Student: What is the target, and where on it are we looking?

Tutor: It is non-histone chromosomal protein 6, a small DNA-binding protein of the HMG-box family. The site lies mainly on its helices, with some adjoining loops.

Student: The target sequence is: MPKASAKTSKSKGRGAEKKKKDPNAPKRGLSAYMFFANEQRENVREENPGISFGQVGKVLGDRWKALSEKQREPYEKKAATDKKRYEDEKAKYNAQEDDEDSG

The starting binder, a nanobody, is: ELQLVESGGGLVQAGGSLTVSCAASGFTFDILEMGWSRQAPGKERELVAAIFNEGDKTYADTVKGRFTISRDNAKNTLYLQMNSLKPEDTAMYYCAALELIGDDDDVENYVYWGQGTQVTVSG

Backbone model:
């Protein structure tokens, strides 16, 4: 993935700034595809002994795209729940930074 | 972007032990599988071991019982503990990762490789 990662050093606000690489920062939510992939990876490997790294991903992606909407629903529900989890954790994390800054 | 850097290779006597490490920087949460492959001179690259986020592990028959793959997600580091080393384990050892990215119907999968670390077993 070629991507220029230019981040401005511009800072606004008061107080000490903590680094963005905080290991306690919330983890982004998993997509419905990612929940599917996590559940199905072992099945793919059992059905395809000796499958390579690149082929596992290809098989998982192909199977995901072949699912009906009904078959995707459980994973979409898991993704929606995880997105809410992420949003809640992110709000709490940002509020802790605002409390430090407002002091 | 994701980068994989192997380390810990070296010269070891047959019967000895060695641990190689793979540090992942720029790691994303979409990676589902990491592993080690190796390539000896004049041979094809072979999968040695693989591990998933949930801890499932696989090993090539040639290393089963001697090698242990492990992962420290807090440090974004993958390990391969190699015990009872044999001269035929001599190879360049490569870290690999499969990154899965999906957004509804728009899924992509990426495979990344490190530059490798040399393990030499003298007998």
């Amino acid at each position: 993935m070629p991507k220029a990662s230019a981040k401005t050093s511009k800072s606004k606000g008061r107080g000490a700034e903590k680094k963005k690489k905080d290991p306690n920062a919330p983890k982004r939510g998993l997509s419905a595809y990612m929940f599917f992939a996590n559940e199905q990876r072992e099945n793919v490997r059992e059905e395809n002994p000796g499958i390579s790294f690149g082929q596992v991903g290809k098989v998982l992606g192909d199977r995901w795209k072949a699912l009906s909407e009904k078959q995707r629903e459980p994973y979409e529900k898991k993704a929606a729940t995880d997105k809410k989890r992420y949003e809640d954790e992110k709000a709490k994390y940002n509020a802790q930074e605002d409390d430090e800054d407002s002091g | 972007e994701l980068q994989l850097v192997e380390s810990g290779g070296g010269l070891v006597q047959a019967g000895g032990s060695l641990t190689v490490s793979c540090a992942a920087s720029g790691f994303t949460f979409d990676i589902l599988e990491m592993g080690w492959s190796r390539q000896a001179p004049g041979k094809e690259r072979e999968l040695v071991a693989a591990i998933f986020n949930e801890g499932d592990k696989t090993y090539a028959d040639t290393v089963k019982g001697r090698f242990t793959i492990s992962r420290d997600n807090a440090k974004n580091t993958l390990y391969l503990q190699m015990n009872s080393l044999k001269p035929e384990d001599t190879a360049m050892y490569y870290c690999a990762a499969l990154e899965l990215i999906g957004d509804d119907d728009d899924v992509e999968n990426y495979v990344y490789w490190g530059q490798g670390t040399q393990v030499t077993v003298s007998g």

How should I read the results?

Tutor: Every structure and outcome here is computed by a structure prediction model, and none rests on a binding measurement. Numbering is sequential along each chain, with no antibody scheme. Each round modifies the best design so far, the reference, and is compared with it.

Student: Round one combines E33D in CDR1 with D105Y and Y112F in CDR3. What happens?

Tutor: It comes out behind in the prediction. Neither the start nor this variant has a reliable placement on the target, so contacts cannot say why.

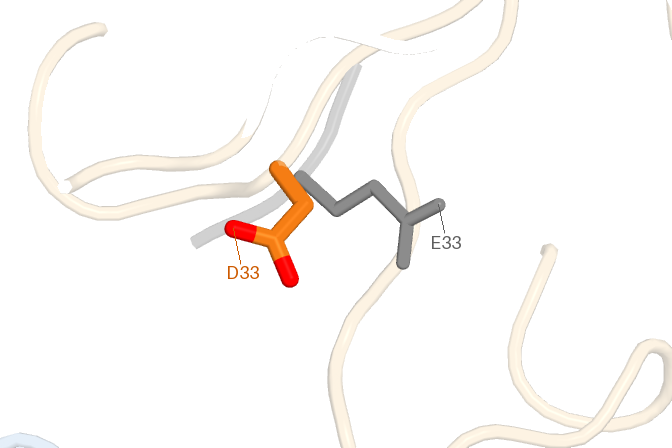
The binder's E33D, with the old side chain gray and the new one orange; target residues, blue in these close-ups, are too distant to appear here. The close-ups each come from a single predicted structure, whose polar contacts are dashed; the text goes by what most predictions agree on, which may be fewer bonds.

Student: What about D30P and E33R in CDR1, with D105E?

Tutor: These are predicted to impair binding. They stiffen the backbone, reverse a charge and lengthen an acid, but again there is no dependable interface to interpret. The start remains the reference.

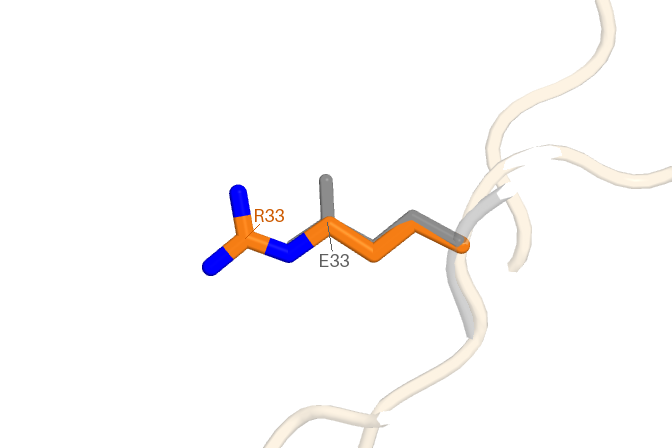
The E33R substitution, with no target residue near enough to draw.

Student: And Y110S in CDR3?

Tutor: It comes out ahead in the prediction and becomes the reference. The nanobody now settles into a defined position, although its Ser110 makes no consistent target contact. Removing the bulky ring may let CDR3 arrange itself differently, but that is an inference.

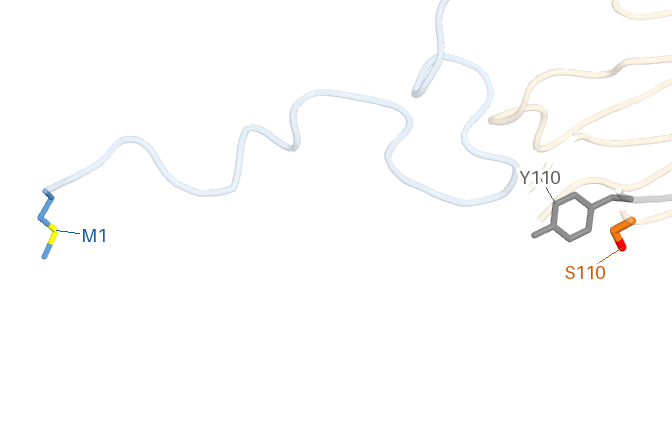
Y110S, shown with the target's Met1.

Student: What do F52Y and N53H in CDR2 do, together with N109H in CDR3?

Tutor: They are predicted to impair binding severely. In the reference, binder Phe52 lies against target Arg41, and binder Asn53 hydrogen-bonds to target Asn38. Binder Asn109 hydrogen-bonds to the target's Tyr33 and Gly57 backbone. The variant cannot be placed reliably, and no single substitution can be blamed.

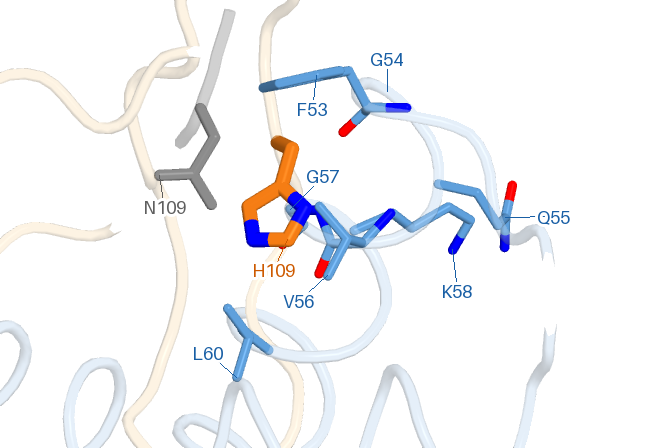
N109H beside the target's Phe53 through Lys58 and Leu60.

Student: How about L32D and G35H in CDR1, plus L98V in CDR3?

Tutor: That round falls far behind in the prediction, with no trustworthy pose. Binder Leu32 normally rests on target Met34 and Ala37, binder Gly35 grazes target Phe53, and binder Leu98 meets target Phe53 and Gly57. Adding charge, adding bulk or shortening a side chain could each disturb this largely nonpolar fit.

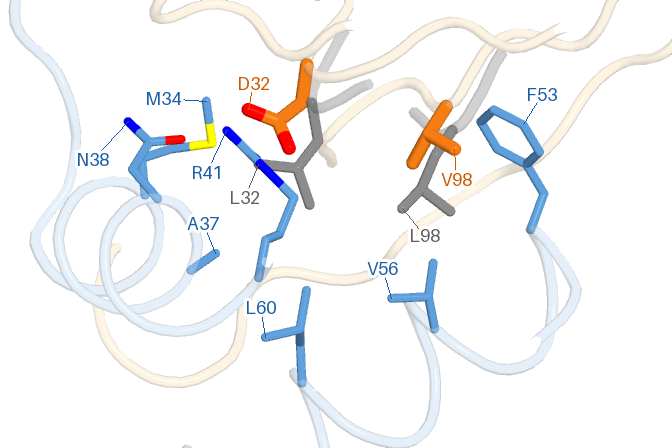
L32D and L98V among target residues including Met34, Ala37, Phe53 and Val56.

Student: What does V111L in CDR3 do?

Tutor: It is predicted to impair binding sharply. Binder Val111 sits against the target's Phe53 and Gly54, whereas with leucine the placement becomes uncertain. Both are hydrophobic, so valine's compact shape probably matters.

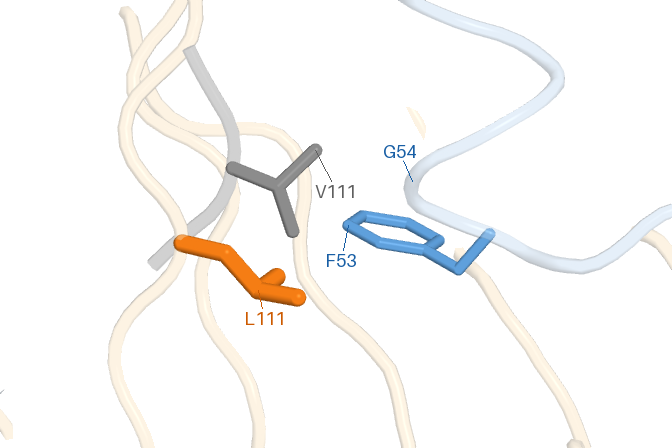
V111L next to the target's Phe53 and Gly54.

Student: And E54D in CDR2?

Tutor: This also comes out far behind in the prediction. Binder Glu54 touches and hydrogen-bonds to target Asn38. Aspartate keeps the charge with less reach, which might break that bond, but the variant gives no clear pose to check.

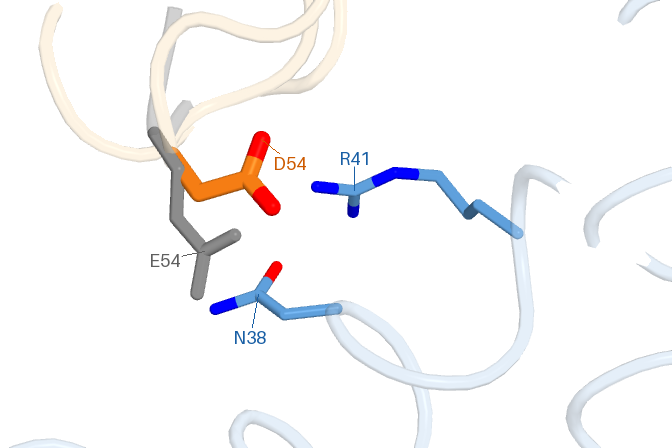
E54D near the target's Asn38 and Arg41.

Student: What follows from D30L in CDR1, with I101F and N109H in CDR3?

Tutor: They are predicted to improve binding greatly, and all three join Ser110 in the reference. Binder His109 trades asparagine's hydrogen bonds for one to the target's Gly54 backbone, and lies against target Gly57 and Lys58. Binder Leu30 brushes target Met34, as the aspartate does, and also the target's own Leu30. Neither side chain at binder position 101 makes a lasting contact.

Elsewhere, the binder's Leu32, Leu47 and Ala50 gain packing against target Asn38, Gly50 and Phe53, respectively. Binder Glu54 lets go of target Asn38, so that bond appears dispensable, and binder Val107 loses a backbone hydrogen bond to target Lys65. Credit belongs to the set, especially since N109H also appears in a losing combination.

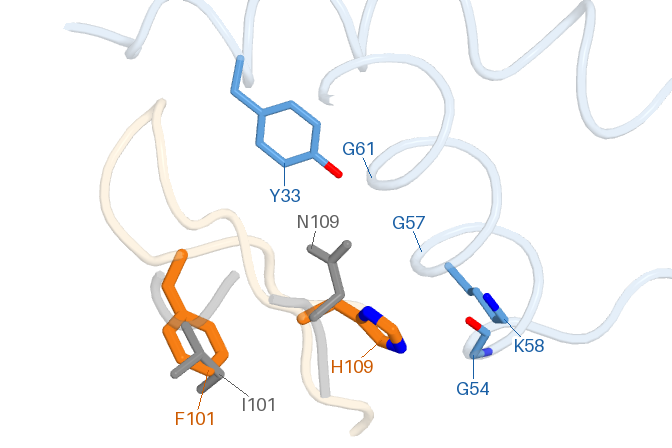
N109H and I101F with the target's Tyr33, Gly54, Gly57, Lys58 and Gly61.

Student: What happens with H109D?

Tutor: The design drops far behind in the prediction. Aspartate still touches target Gly57 but loses the Gly54 hydrogen bond and the Lys58 contact, while binder Val107 leaves target Trp64. Histidine can donate a hydrogen bond and offers a flat ring, which may suit this spot better than a negative charge, even near a lysine.

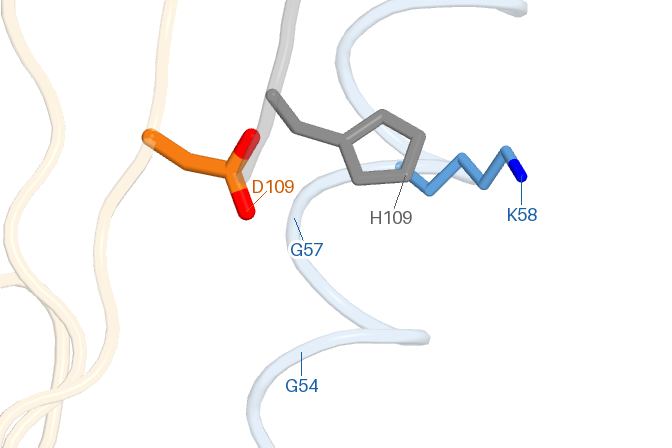
H109D alongside the target's Gly54, Gly57 and Lys58.

Student: And E33G?

Tutor: It is predicted to impair binding heavily. Binder Glu33 forms a salt bridge with target Arg45 and leans on target Phe53, while glycine only skims that ring. The pose moves, and the binder's framework Leu47 loses target Arg45 and Gly50. Glutamate seems to supply both charge pairing and packing.

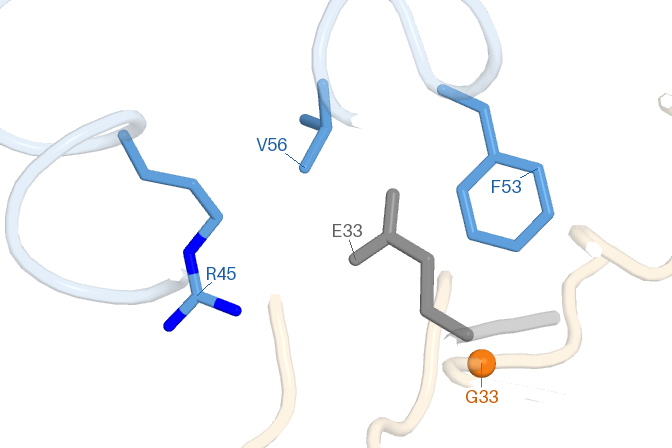
E33G with the target's Arg45, Phe53 and Val56.

Student: What about F27Y, A50D and D104Y, one in each CDR?

Tutor: Together they come out far behind in the prediction, and the pose is unresolved. Binder Phe27 has no regular contact to lose, but Ala50 fits against target Arg45 and Phe53. Binder Asp104 touches target Ala32 and hydrogen-bonds with target Tyr33 and Trp64, each time through a backbone. Burying an acid at 50 or enlarging 104 could be responsible.

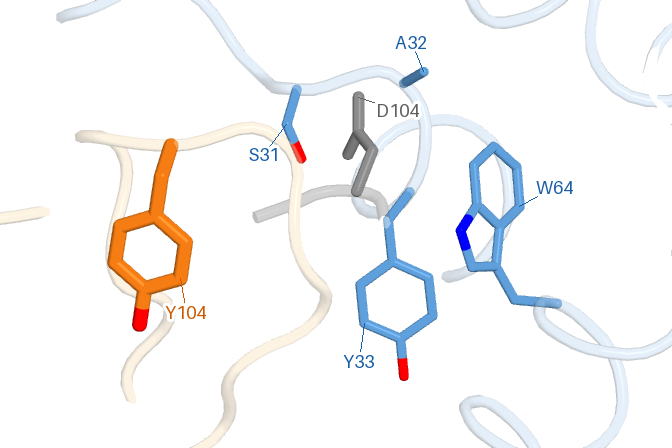
D104Y by the target's Ser31, Ala32, Tyr33 and Trp64.

Student: How do G35L, A50I and T58S fare?

Tutor: They are predicted to impair binding markedly, leaving no convincing placement. The binder's small Gly35 and Ala50 both face target Phe53, so larger residues may crowd it. Binder Thr58, in CDR2, rests on target Arg45, and losing its methyl group could also contribute.

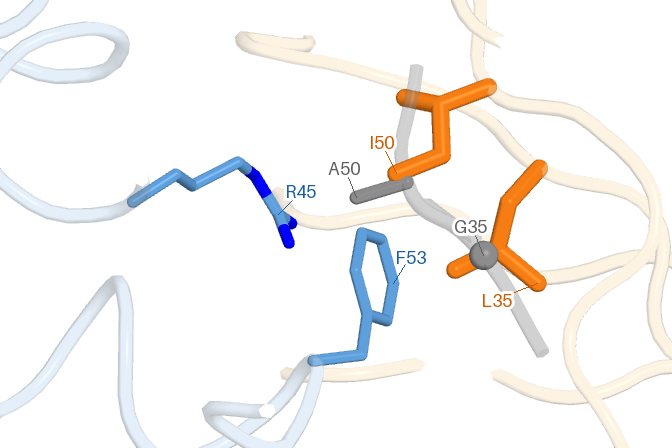
A50I and G35L near the target's Arg45 and Phe53.

Student: And G35F alone?

Tutor: It lands far behind in the prediction. Glycine's light touch on target Phe53 gives way to an undefined pose. This isolates binder position 35 and agrees with the histidine and leucine rounds: the target's ring probably needs the room that glycine leaves.

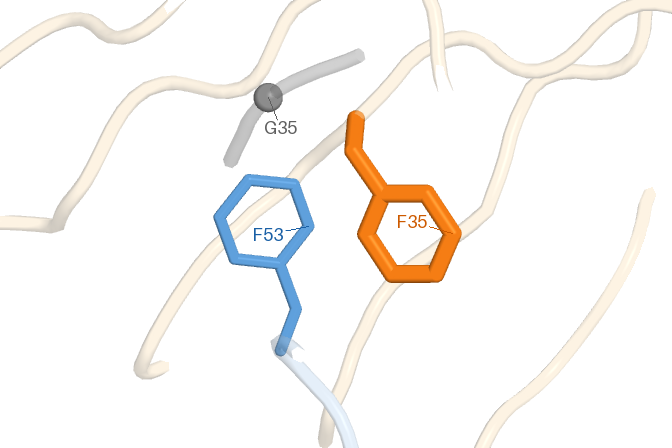
G35F beside the target's Phe53.

Student: What does L32E do?

Tutor: It is predicted to impair binding. Binder Leu32 now nestles against target Ala37, Asn38 and Arg41, whereas glutamate meets target Tyr33 and Met34, hydrogen-bonding to the tyrosine. The nanobody shifts, losing its Glu33 salt bridge and its Leu47 contacts with target Arg45 and Gly50. The new bond apparently does not repay those losses.

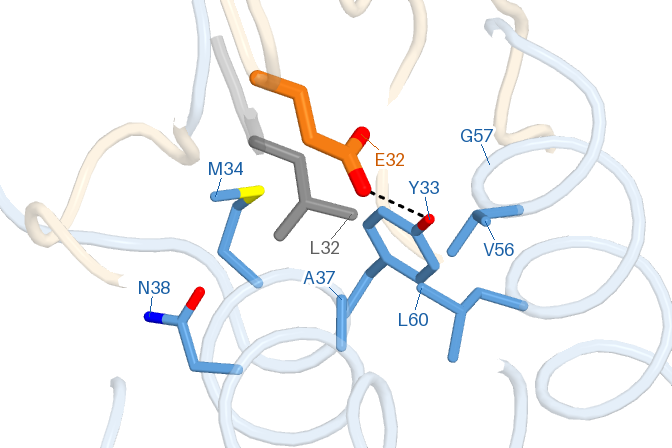
L32E among target residues including Tyr33, Met34, Ala37 and Asn38.

Student: How about T58N?

Tutor: That comes out ahead in the prediction and is carried into the reference. Binder Asn58 keeps threonine's contact with target Arg45 and adds a hydrogen bond to target Arg41, a natural partner for an amide oxygen. As the pose adjusts, the binder's framework Trp113 reaches target Phe53, while binder Asp56 loses its salt bridge to Arg41. The gains seem to outweigh that loss.

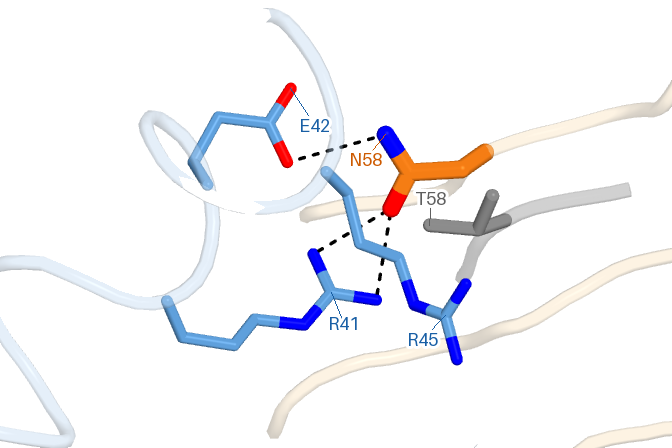
T58N with the target's Arg41, Glu42 and Arg45.

Student: And L100H in CDR3?

Tutor: It is predicted to impair binding substantially. Histidine keeps leucine's contact with target Tyr33 and adds Met34, and binder His109 also engages that tyrosine. However, in the shifted pose binder Leu32 loses target Asn38 and Arg41, and binder Val107 loses target Trp64. The displaced packing may be worth more than the new contacts.

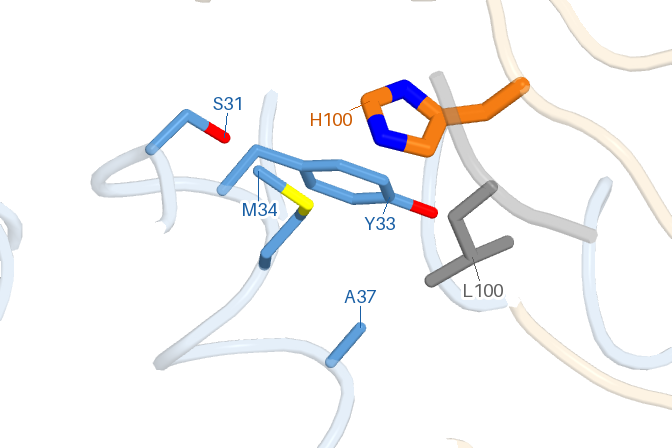
L100H by the target's Ser31, Tyr33, Met34 and Ala37.

Student: What about E108S in the same loop?

Tutor: It comes out about level in the prediction, so the reference stays. Binder Glu108 only grazes target Lys10, and serine only grazes target Tyr33. The pose shifts, bringing binder Phe29 to target Arg28 and binder Asp103 to target Ser31, without evident benefit.

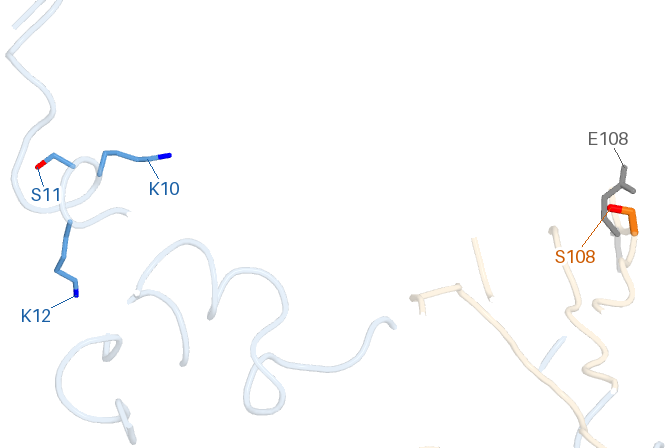
E108S near the target's Lys10, Ser11 and Lys12.

Student: How does V111Q fare?

Tutor: It falls far behind in the prediction. Binder Val111 presses on target Phe53, and the longer, polar glutamine yields no settled pose. Taken with V111L, this suggests a tight limit on size or shape.

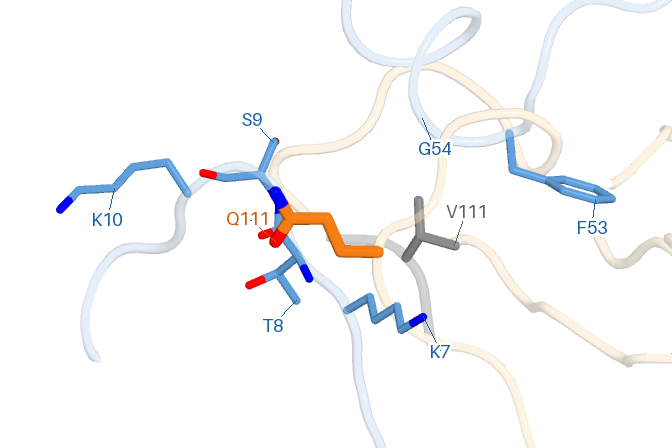
V111Q with the target's Lys7 through Lys10, Phe53 and Gly54.

Student: And L32F?

Tutor: That substitution is predicted to impair binding severely. Leucine's fit against target Ala37, Asn38 and Arg41 is replaced by an uncertain placement. Since glutamate also does worse here, the position seems to prefer a nonpolar side chain of moderate size.

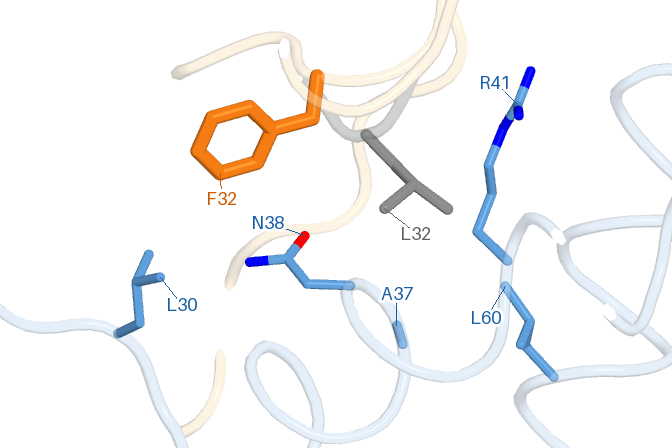
L32F amid the target's Leu30, Ala37, Asn38, Arg41 and Leu60.

Student: Which design is best overall?

Tutor: The one carrying D30L, T58N, I101F, N109H and Y110S. It comes out far ahead of the start in the prediction, with a confidently modelled interface. Its sequence is: ELQLVESGGGLVQAGGSLTVSCAASGFTFLILEMGWSRQAPGKERELVAAIFNEGDKNYADTVKGRFTISRDNAKNTLYLQMNSLKPEDTAMYYCAALELFGDDDDVEHSVYWGQGTQVTVSG

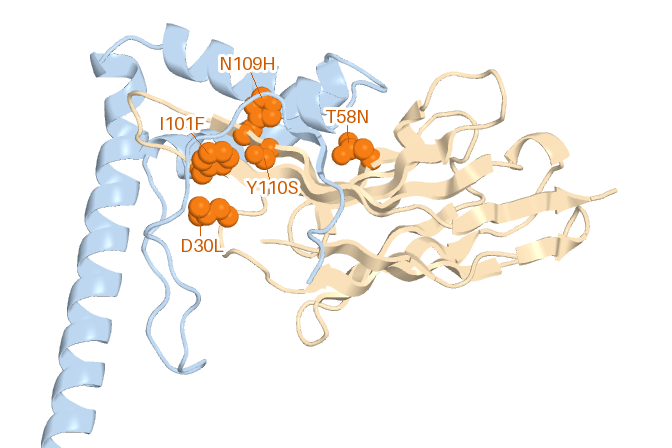
The final complex, with the target pale blue, the binder pale orange and side chains that differ from the start as orange spheres.

Student: So what does this target want from a binder?

Tutor: The predictions favor a snug, mostly nonpolar pocket for target Phe53, lined by the binder's Leu47, Ala50, Ala96, Val111 and Trp113, with Gly35 leaving room. Beside it, target Arg41 and Arg45 are best met by an acid at binder position 33 and an amide at 58.

They also favor leucines at binder positions 32 and 100, against target Ala37 and Tyr33 respectively, and histidine over aspartate at 109, by the target's Gly54 backbone. Binder Val107 against target Trp64 and binder Asp105 paired with target Arg72 extend the modelled interface, though neither is tested alone. At binder position 110, serine is preferred to tyrosine despite making no regular contact.

The predictions argue against bulk at binder position 35, longer side chains at 111, an acid or an aromatic ring at 32, and new hydrogen bonds that come at the cost of established packing.